# Fitting a nanobody to a Crp/Fnr family regulator

How do you grip a surface where greasy side chains and exposed backbone lie among charges of both signs? Covering the hydrocarbon pays, but every polar group stripped of water needs a new partner. That is the problem at this site on a Crp/Fnr family transcription regulator from Hyphomicrobiaceae.

Here is the target: MTDVPFDFGFFEKFLIPLKRFRAGEKIFQEGEAGQAMYVVLEGKVDITLGQTVLETVGLHGIFGEMALIEHALRSADAIAKAATEVAVIDTNAFVKLVSNNPHFSLYVMRQMASRVRRMNTRL

And here is our starting nanobody: QLQLVESGGGLVQAGGSLRLSCTASGSIYQAGWFRQGPGKEREFVAVINLVADRTYYVDSVKGRFTISRDNAKNTLYLQMNSLKSEDTAVYYCAARSDWDPSSEIYWGKGTRVTVSS

Predicted structure:
């Protein structure tokens, strides 16, 4: 894992909510309006469409960012694969985090670019 | 609407101790202490996530300050030991009532701490 621009205190010092999910709990489902992205702080999250797992997101990975960035409905389900803790980041929180450390925006962009790269290798 | 009331501030000699209290009018999901020194911007001091029962501190107070809570009283505490003149500030309590990021962060009016040398 490459270095991340944050430690445990990065989210807490802005009172960014941290939420825990049990294995099997749904974090969000396809078709919901989404106004937050998530960063995995512990555990793993399966991104699924129907019964197909499209991606498993682990420690420091992001998910749900497209709904935040594009103001779009959720394109898949997000389900905790194990006991999982996430930071819950809405638009206002995202702006505050970027304002405090612009490298956070670069980190998000790198995560998205890596995802696109993986999709291209499957074509 | 959540209301937060701080107390316990005062004048104390360097090396001394104070305990600040923050009483909430309702349930707290995540709460913390912030401070604003003379001529400075408000800064983070300590936070507790009441669901995960986890705490985090700014480096300058680690080992000297302890955040804690009493759920039965809806009260948050900040135990401040080994106080330094740099700790002089108005201390504010802030809290969220749930995990929903669209919920407001509520702030108290603050309590003044003055550390004399």
């Amino acid at each position: 894992m490459t270095d991340v621009p944050f430690d445990f205190g990065f989210f807490e010092k802005f009172l960014i909510p941290l939420k825990r999910f049990r294995a099997g709990e749904k974090i969000f489902q396809e078709g919901e309006a989404g106004q937050a992205m998530y960063v995995v702080l512990e555990g793993k999250v399966d991104i699924t469409l129907g019964q197909t797992v499209l991606e498993t997101v682990g420690l420091h990975g992001i998910f749900g960012e497209m709904a935040l960035i594009e103001h779009a409905l959720r394109s898949a389900d997000a389900i905790a694969k194990a006991a999982t803790e996430v930071a819950v980041i809405d638009t206002n929180a995202f702006v505050k985090l970027v304002s405090n450390n612009p490298h956070f925006s670069l980190y998000v962009m790198r995560q998205m670019a890596s995802r696109v790269r993986r999709m291209n290798t499957r074509l | 609407q959540l209301q937060l009331v701080e107390s316990g501030g005062g004048l104390v000699q360097a090396g001394g101790s104070l305990r600040l209290s923050c009483t909430a009018s309702g349930s707290i999901y995540q709460a913390g202490w912030f401070r604003q020194g003379p001529g400075k911007e408000r800064e983070f001091v300590a936070v507790i996530n009441l669901v995960a029962d986890r705490t985090y501190y700014v480096d300058s107070v680690k080992g000297r300050f302890t955040i804690s809570r009493d759920n039965a009283k809806n009260t948050l505490y900040l135990q401040m030991n080994s106080l330094k003149s740099e700790d002089t500030a108005v201390y504010y309590c802030a809290a969220r009532s749930d995990w929903d990021p669209s919920s407001e962060i509520y702030w108290g009016k603050g309590t003044r701490v003055t550390v004399s040398s």

Every structure and binding effect here is a computed, presumably reasonable guess, and none is measured. Numbering runs sequentially along each chain, without an antibody scheme. Each trial makes substitutions in the best design so far, the parent.

## Trial 1: R96N

Compared with the parent, the binder carrying R96N shows a large loss of predicted affinity. Arginine hydrogen-bonds to the backbone of target L15 and rests against target P17; with asparagine, no reliable pose emerges. Presumably a short, polar side chain offers neither the reach nor the packing surface.

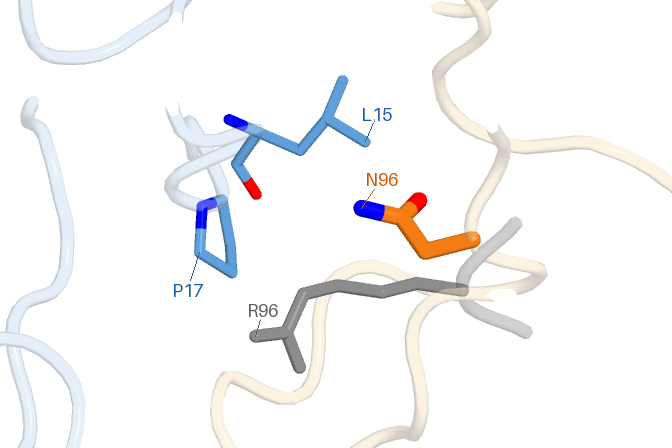
R96N beside target L15 and P17, with the old side chain gray, the new one orange and target residues blue. Only one of the repeated predictions is pictured each time, with dashes for its possible hydrogen bonds; only those that persist from model to model count as bonds in the text.

## Trial 2: Y29F and R54K

In the Y29F, R54K variant, modelled binding is far weaker than in the parent. Y29 normally hydrogen-bonds to the backbone of target L18, and R54 forms a salt bridge with target E85. Phenylalanine lacks the hydroxyl and lysine presents its charge differently, but we cannot separate their effects, and the new pose is uncertain.

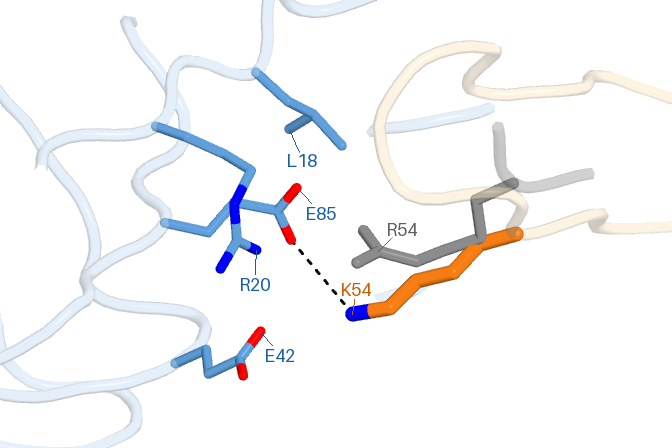
R54K with target L18, R20, E42 and E85.

## Trial 3: Y29D and I105L

The Y29D, I105L variant is predicted to be a worse binder than the parent. Leucine preserves the packing against target L15, while aspartate gives up the backbone bond to target L18. Binder Q30 picks up a bond to that backbone but stops packing against target L15. Apparently the rearrangement does not fully compensate.

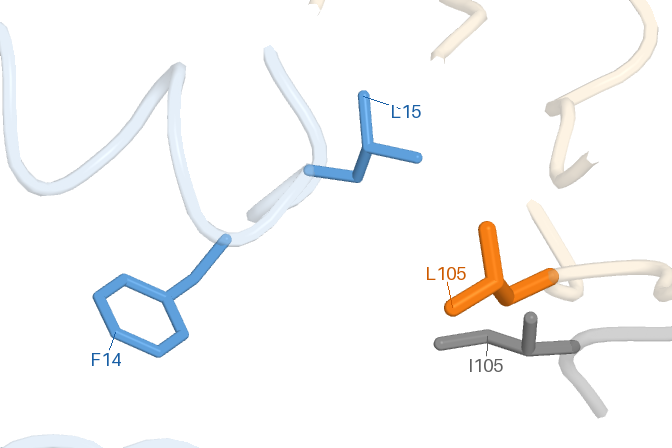
I105L with target F14 and L15.

## Trial 4: Y56I and W99Q

With Y56I and W99Q, the computed interaction loses strength against the parent. Y56 lies against target F8 and G9, and W99 against target K19 and V88. Removing both rings may cost too much packing, though the variant cannot be placed with confidence.

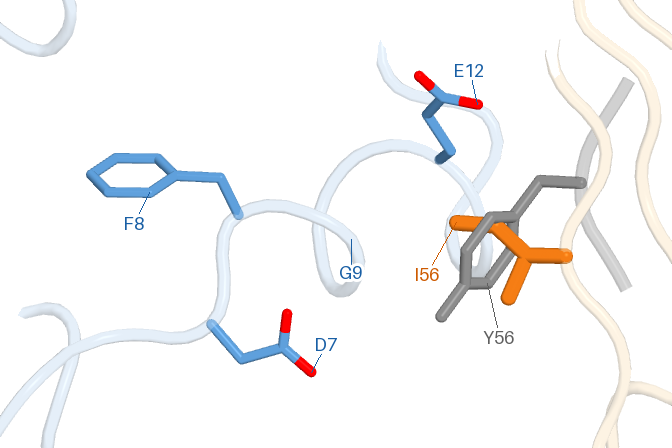
Y56I with target F8, G9 and E12.

## Trial 5: Y56H

The way I see it, Y56H is a non-event for predicted binding. Histidine stays against target G9 and lets go of target F8. Glycine leaves the helix surface exposed, and a smaller ring seems enough to cover it. The parent stays.

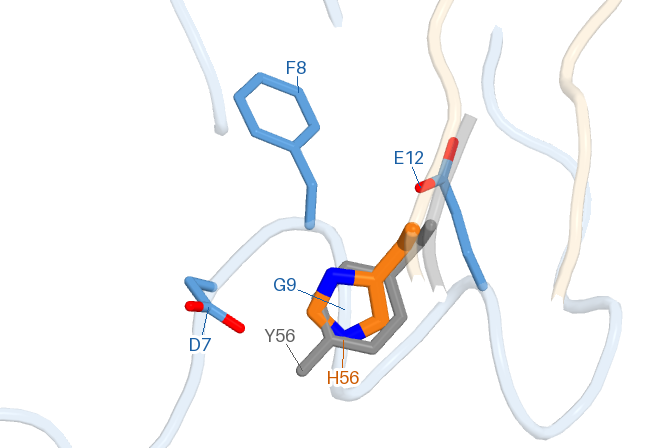
Y56H with target F8, G9 and E12.

## Trial 6: Y29D and Y56K

Honestly, the Y29D, Y56K mutant looks like a long step backward in the prediction. We remove one tyrosine that bonds to target L18 and another that covers target F8 and G9, and no convincing complex remains. Charges may be poor replacements for these rings, but neither substitution is isolated.

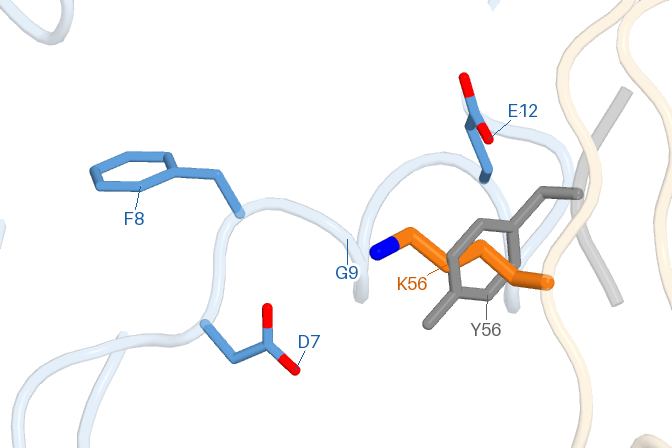
Y56K with target D7, F8, G9 and E12.

## Trial 7: Q30M and R96F

The binder carrying Q30M and R96F shows a steep drop in predicted affinity from the parent. Q30 and R96 hydrogen-bond to the target backbone at I16 and L15, respectively. Neither new side chain can donate such a bond, so losing both may be the trouble, although there is no dependable pose to check.

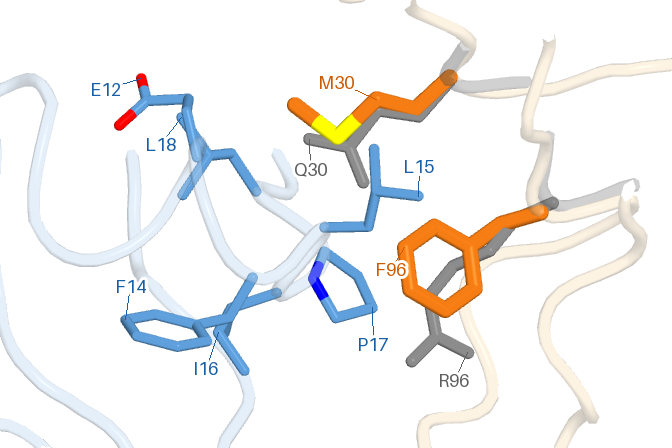
Q30M and R96F laid onto the parent's pose, with target L15, I16, P17 and L18.

## Trial 8: I105A

In the I105A variant, modelled binding is about as strong as in the parent. Isoleucine sits against target L15, which alanine only grazes. I infer that this contact is dispensable, perhaps because binder Q30 and F34 also cover that leucine. We keep the parent.

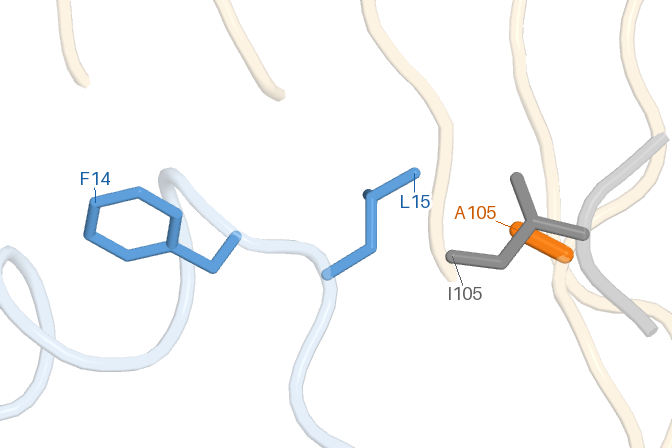
I105A with target F14 and L15.

## Trial 9: Q30Y and P101Y

The Q30Y, P101Y variant is expected to be a far worse binder than the parent. Q30 fits against target L15 and I16, and P101 against target V88 and D90. Either bulky tyrosine could crowd the interface, but the unresolved pose leaves that a guess.

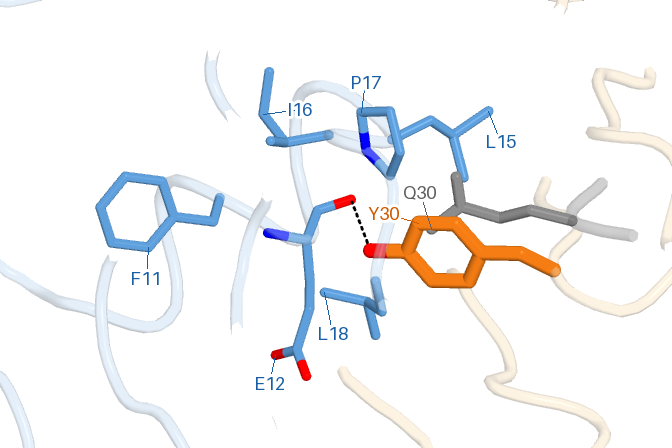
Q30Y with target E12, L15, I16 and L18.

## Trial 10: V51R and S102E

With V51R and S102E, the computed interaction gains strength over the parent. Serine only brushes target D90, whereas glutamate forms a salt bridge with target K19. Valine has no steady partner, whereas arginine lies against target R20 despite their like charges.

The pose also shifts: binder N49 gains a hydrogen bond to target E85, and binder Y29 adds packing against target L18. Any of these could contribute, so neither substitution gets sole credit. Both go forward.

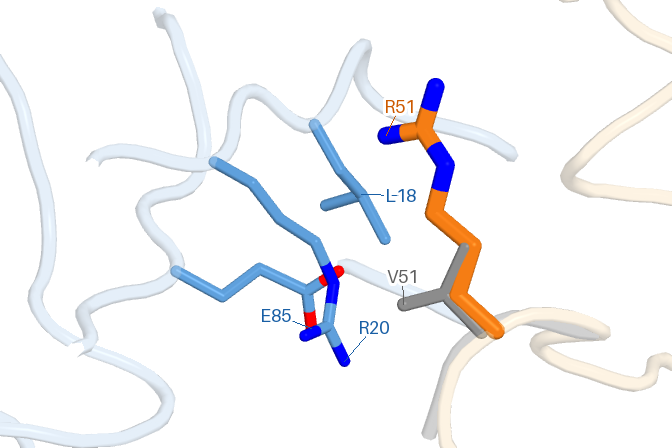
V51R with target L18, R20 and E85, the old binder laid onto the new pose.

## Trial 11: Q30L and E104P

As I see it, Q30L with E104P is a gain for predicted binding. Position 30 trades its backbone bond to target I16 for broader packing across target E12, L15 and L18. A leucine meeting two leucines makes chemical sense. Position 104 has no steady contact before or after, though proline might stiffen its loop. Both join the parent.

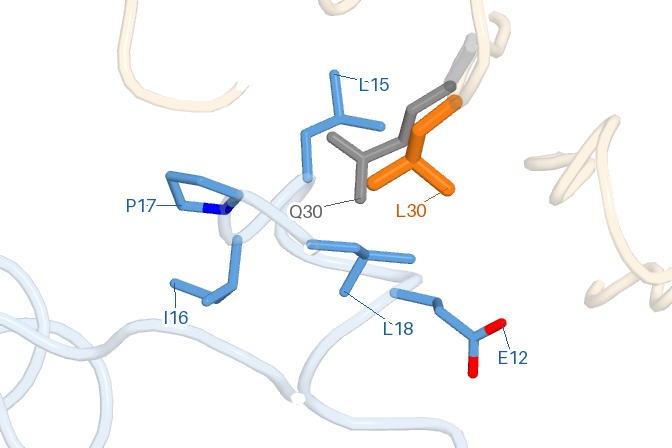
Q30L with target E12, L15, I16 and L18.

## Trial 12: Y56R and A94K

Frankly, the Y56R, A94K mutant looks like a step backward in modelled binding. In this parent, Y56 covers target G9, E12 and K13 and hydrogen-bonds to that glutamate. Arginine makes a salt bridge there but retains packing only with G9, which may be a poor trade. Position 94 just skims target L15 either way.

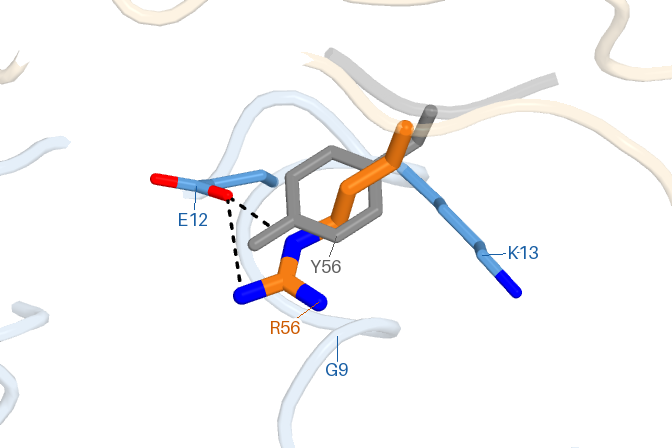
Y56R with target G9, E12 and K13.

## Trial 13: D53G

Compared with the parent, the binder carrying D53G shows a gain in predicted affinity. Neither residue steadily touches the target, and binder V47 merely exchanges target L15 for E12, so the contacts do not explain it. Perhaps glycine relaxes the loop. We carry it forward.

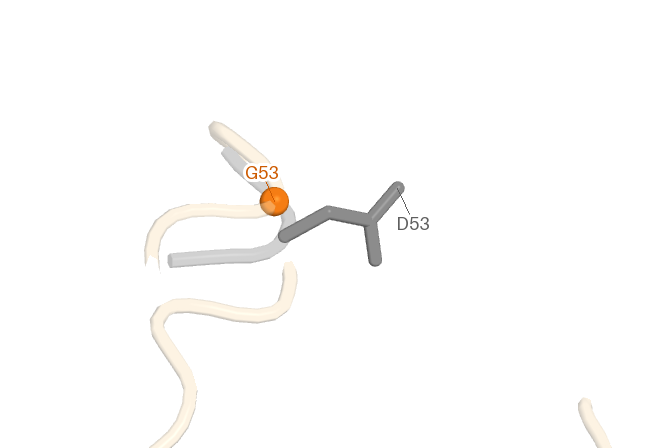
D53G, with no target residue near enough to draw.

## Trial 14: L30M and E102Y

In the L30M, E102Y variant, computed binding is far weaker than in the parent. Methionine meets the same target residues as leucine, E12, L15 and L18, while tyrosine abandons the salt bridge to target K19. The lost bridge, the added ring or methionine's flexibility could each matter.

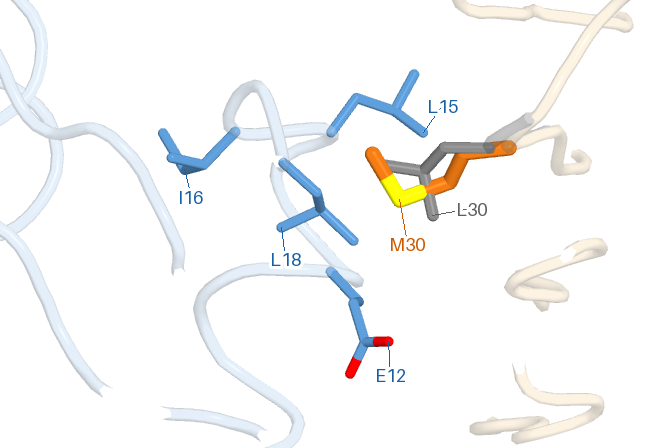
L30M with target E12, L15 and L18.

## Trial 15: R51F and E102R

The R51F, E102R variant is predicted to be about as good a binder as the parent, which we keep. Phenylalanine lies against target R20 as arginine does, and position 102 loses its bridge to target K19. So either that bridge is dispensable or the uncharged ring at 51 compensates.

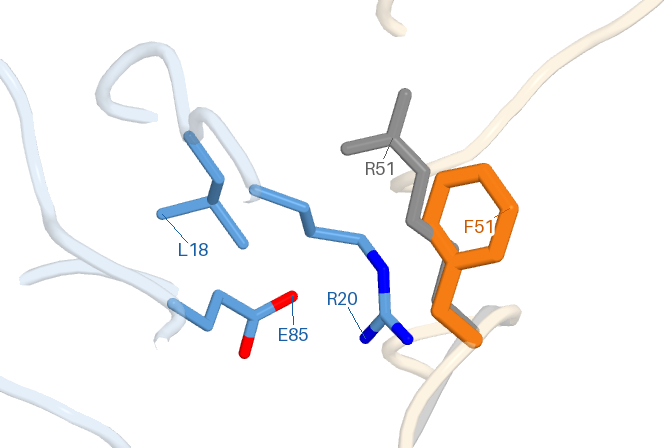
R51F with target L18, R20 and E85.

## Trial 16: Y56H and R96L

With Y56H and R96L, the modelled interaction roughly keeps the parent's strength. Histidine reproduces tyrosine's contacts, including the hydrogen bond to target E12. Leucine gives up arginine's backbone bond and its contact with target P17, but settles against target L15. Nonpolar packing can apparently stand in for that bond here. The parent is unchanged.

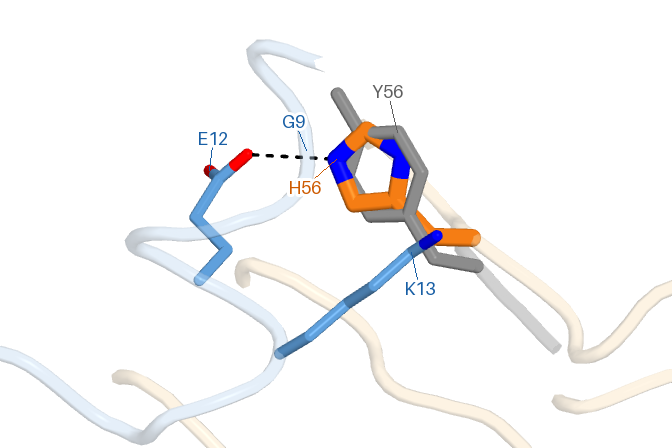
Y56H with target G9, E12 and K13.

## Trial 17: Y56R

To my eye, Y56R alone is a loss for predicted binding. Arginine still touches target G9 and K13, but replaces tyrosine's packing and hydrogen bond at target E12 with a salt bridge. This suggests that a ring suits the helix better than a flexible cation does.

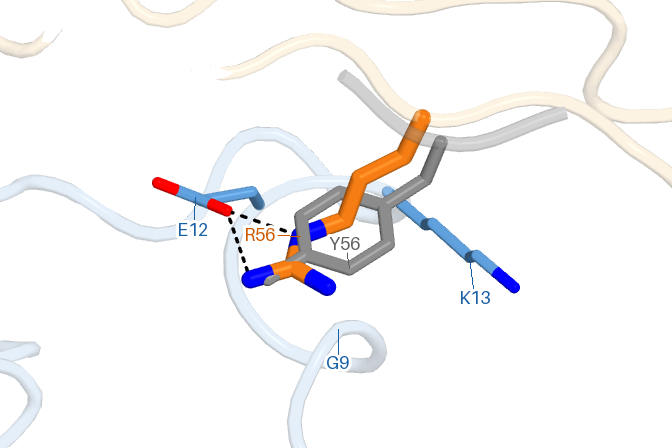
Y56R with target G9, E12 and K13.

## What this target wants

The best design carries Q30L, V51R, D53G, S102E and E104P. Its modelled interface is confident, and it is predicted to bind far better than the start.

Here is its sequence: QLQLVESGGGLVQAGGSLRLSCTASGSIYLAGWFRQGPGKEREFVAVINLRAGRTYYVDSVKGRFTISRDNAKNTLYLQMNSLKSEDTAVYYCAARSDWDPESPIYWGKGTRVTVSS

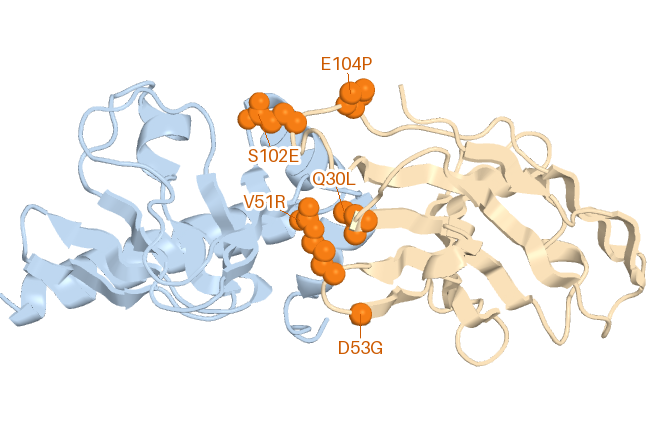
The final complex, with the target pale blue, the binder pale orange and side chains that differ from the start as orange spheres.

The predictions favor a nonpolar center over target L15 and L18, built from binder L30 and F34, with Y29 bonding to the target backbone. Position 105 tolerates alanine, at least in the starting design. At 96, they favor arginine, with leucine tolerated in a later design alongside Y56H. At 56, they favor tyrosine or histidine against the target helix.

Around that center, the favored design pairs binder N49 and R54 with target glutamates, lays a large side chain at 51 against target R20, and has glycine at 53. Binder E102 meets target K19, although that bridge is not always needed.

The predictions argue directly against asparagine at 96 and arginine at 56. More tentatively, because these substitutions come only in pairs, they argue against replacing Y29 or putting methionine or tyrosine at 30.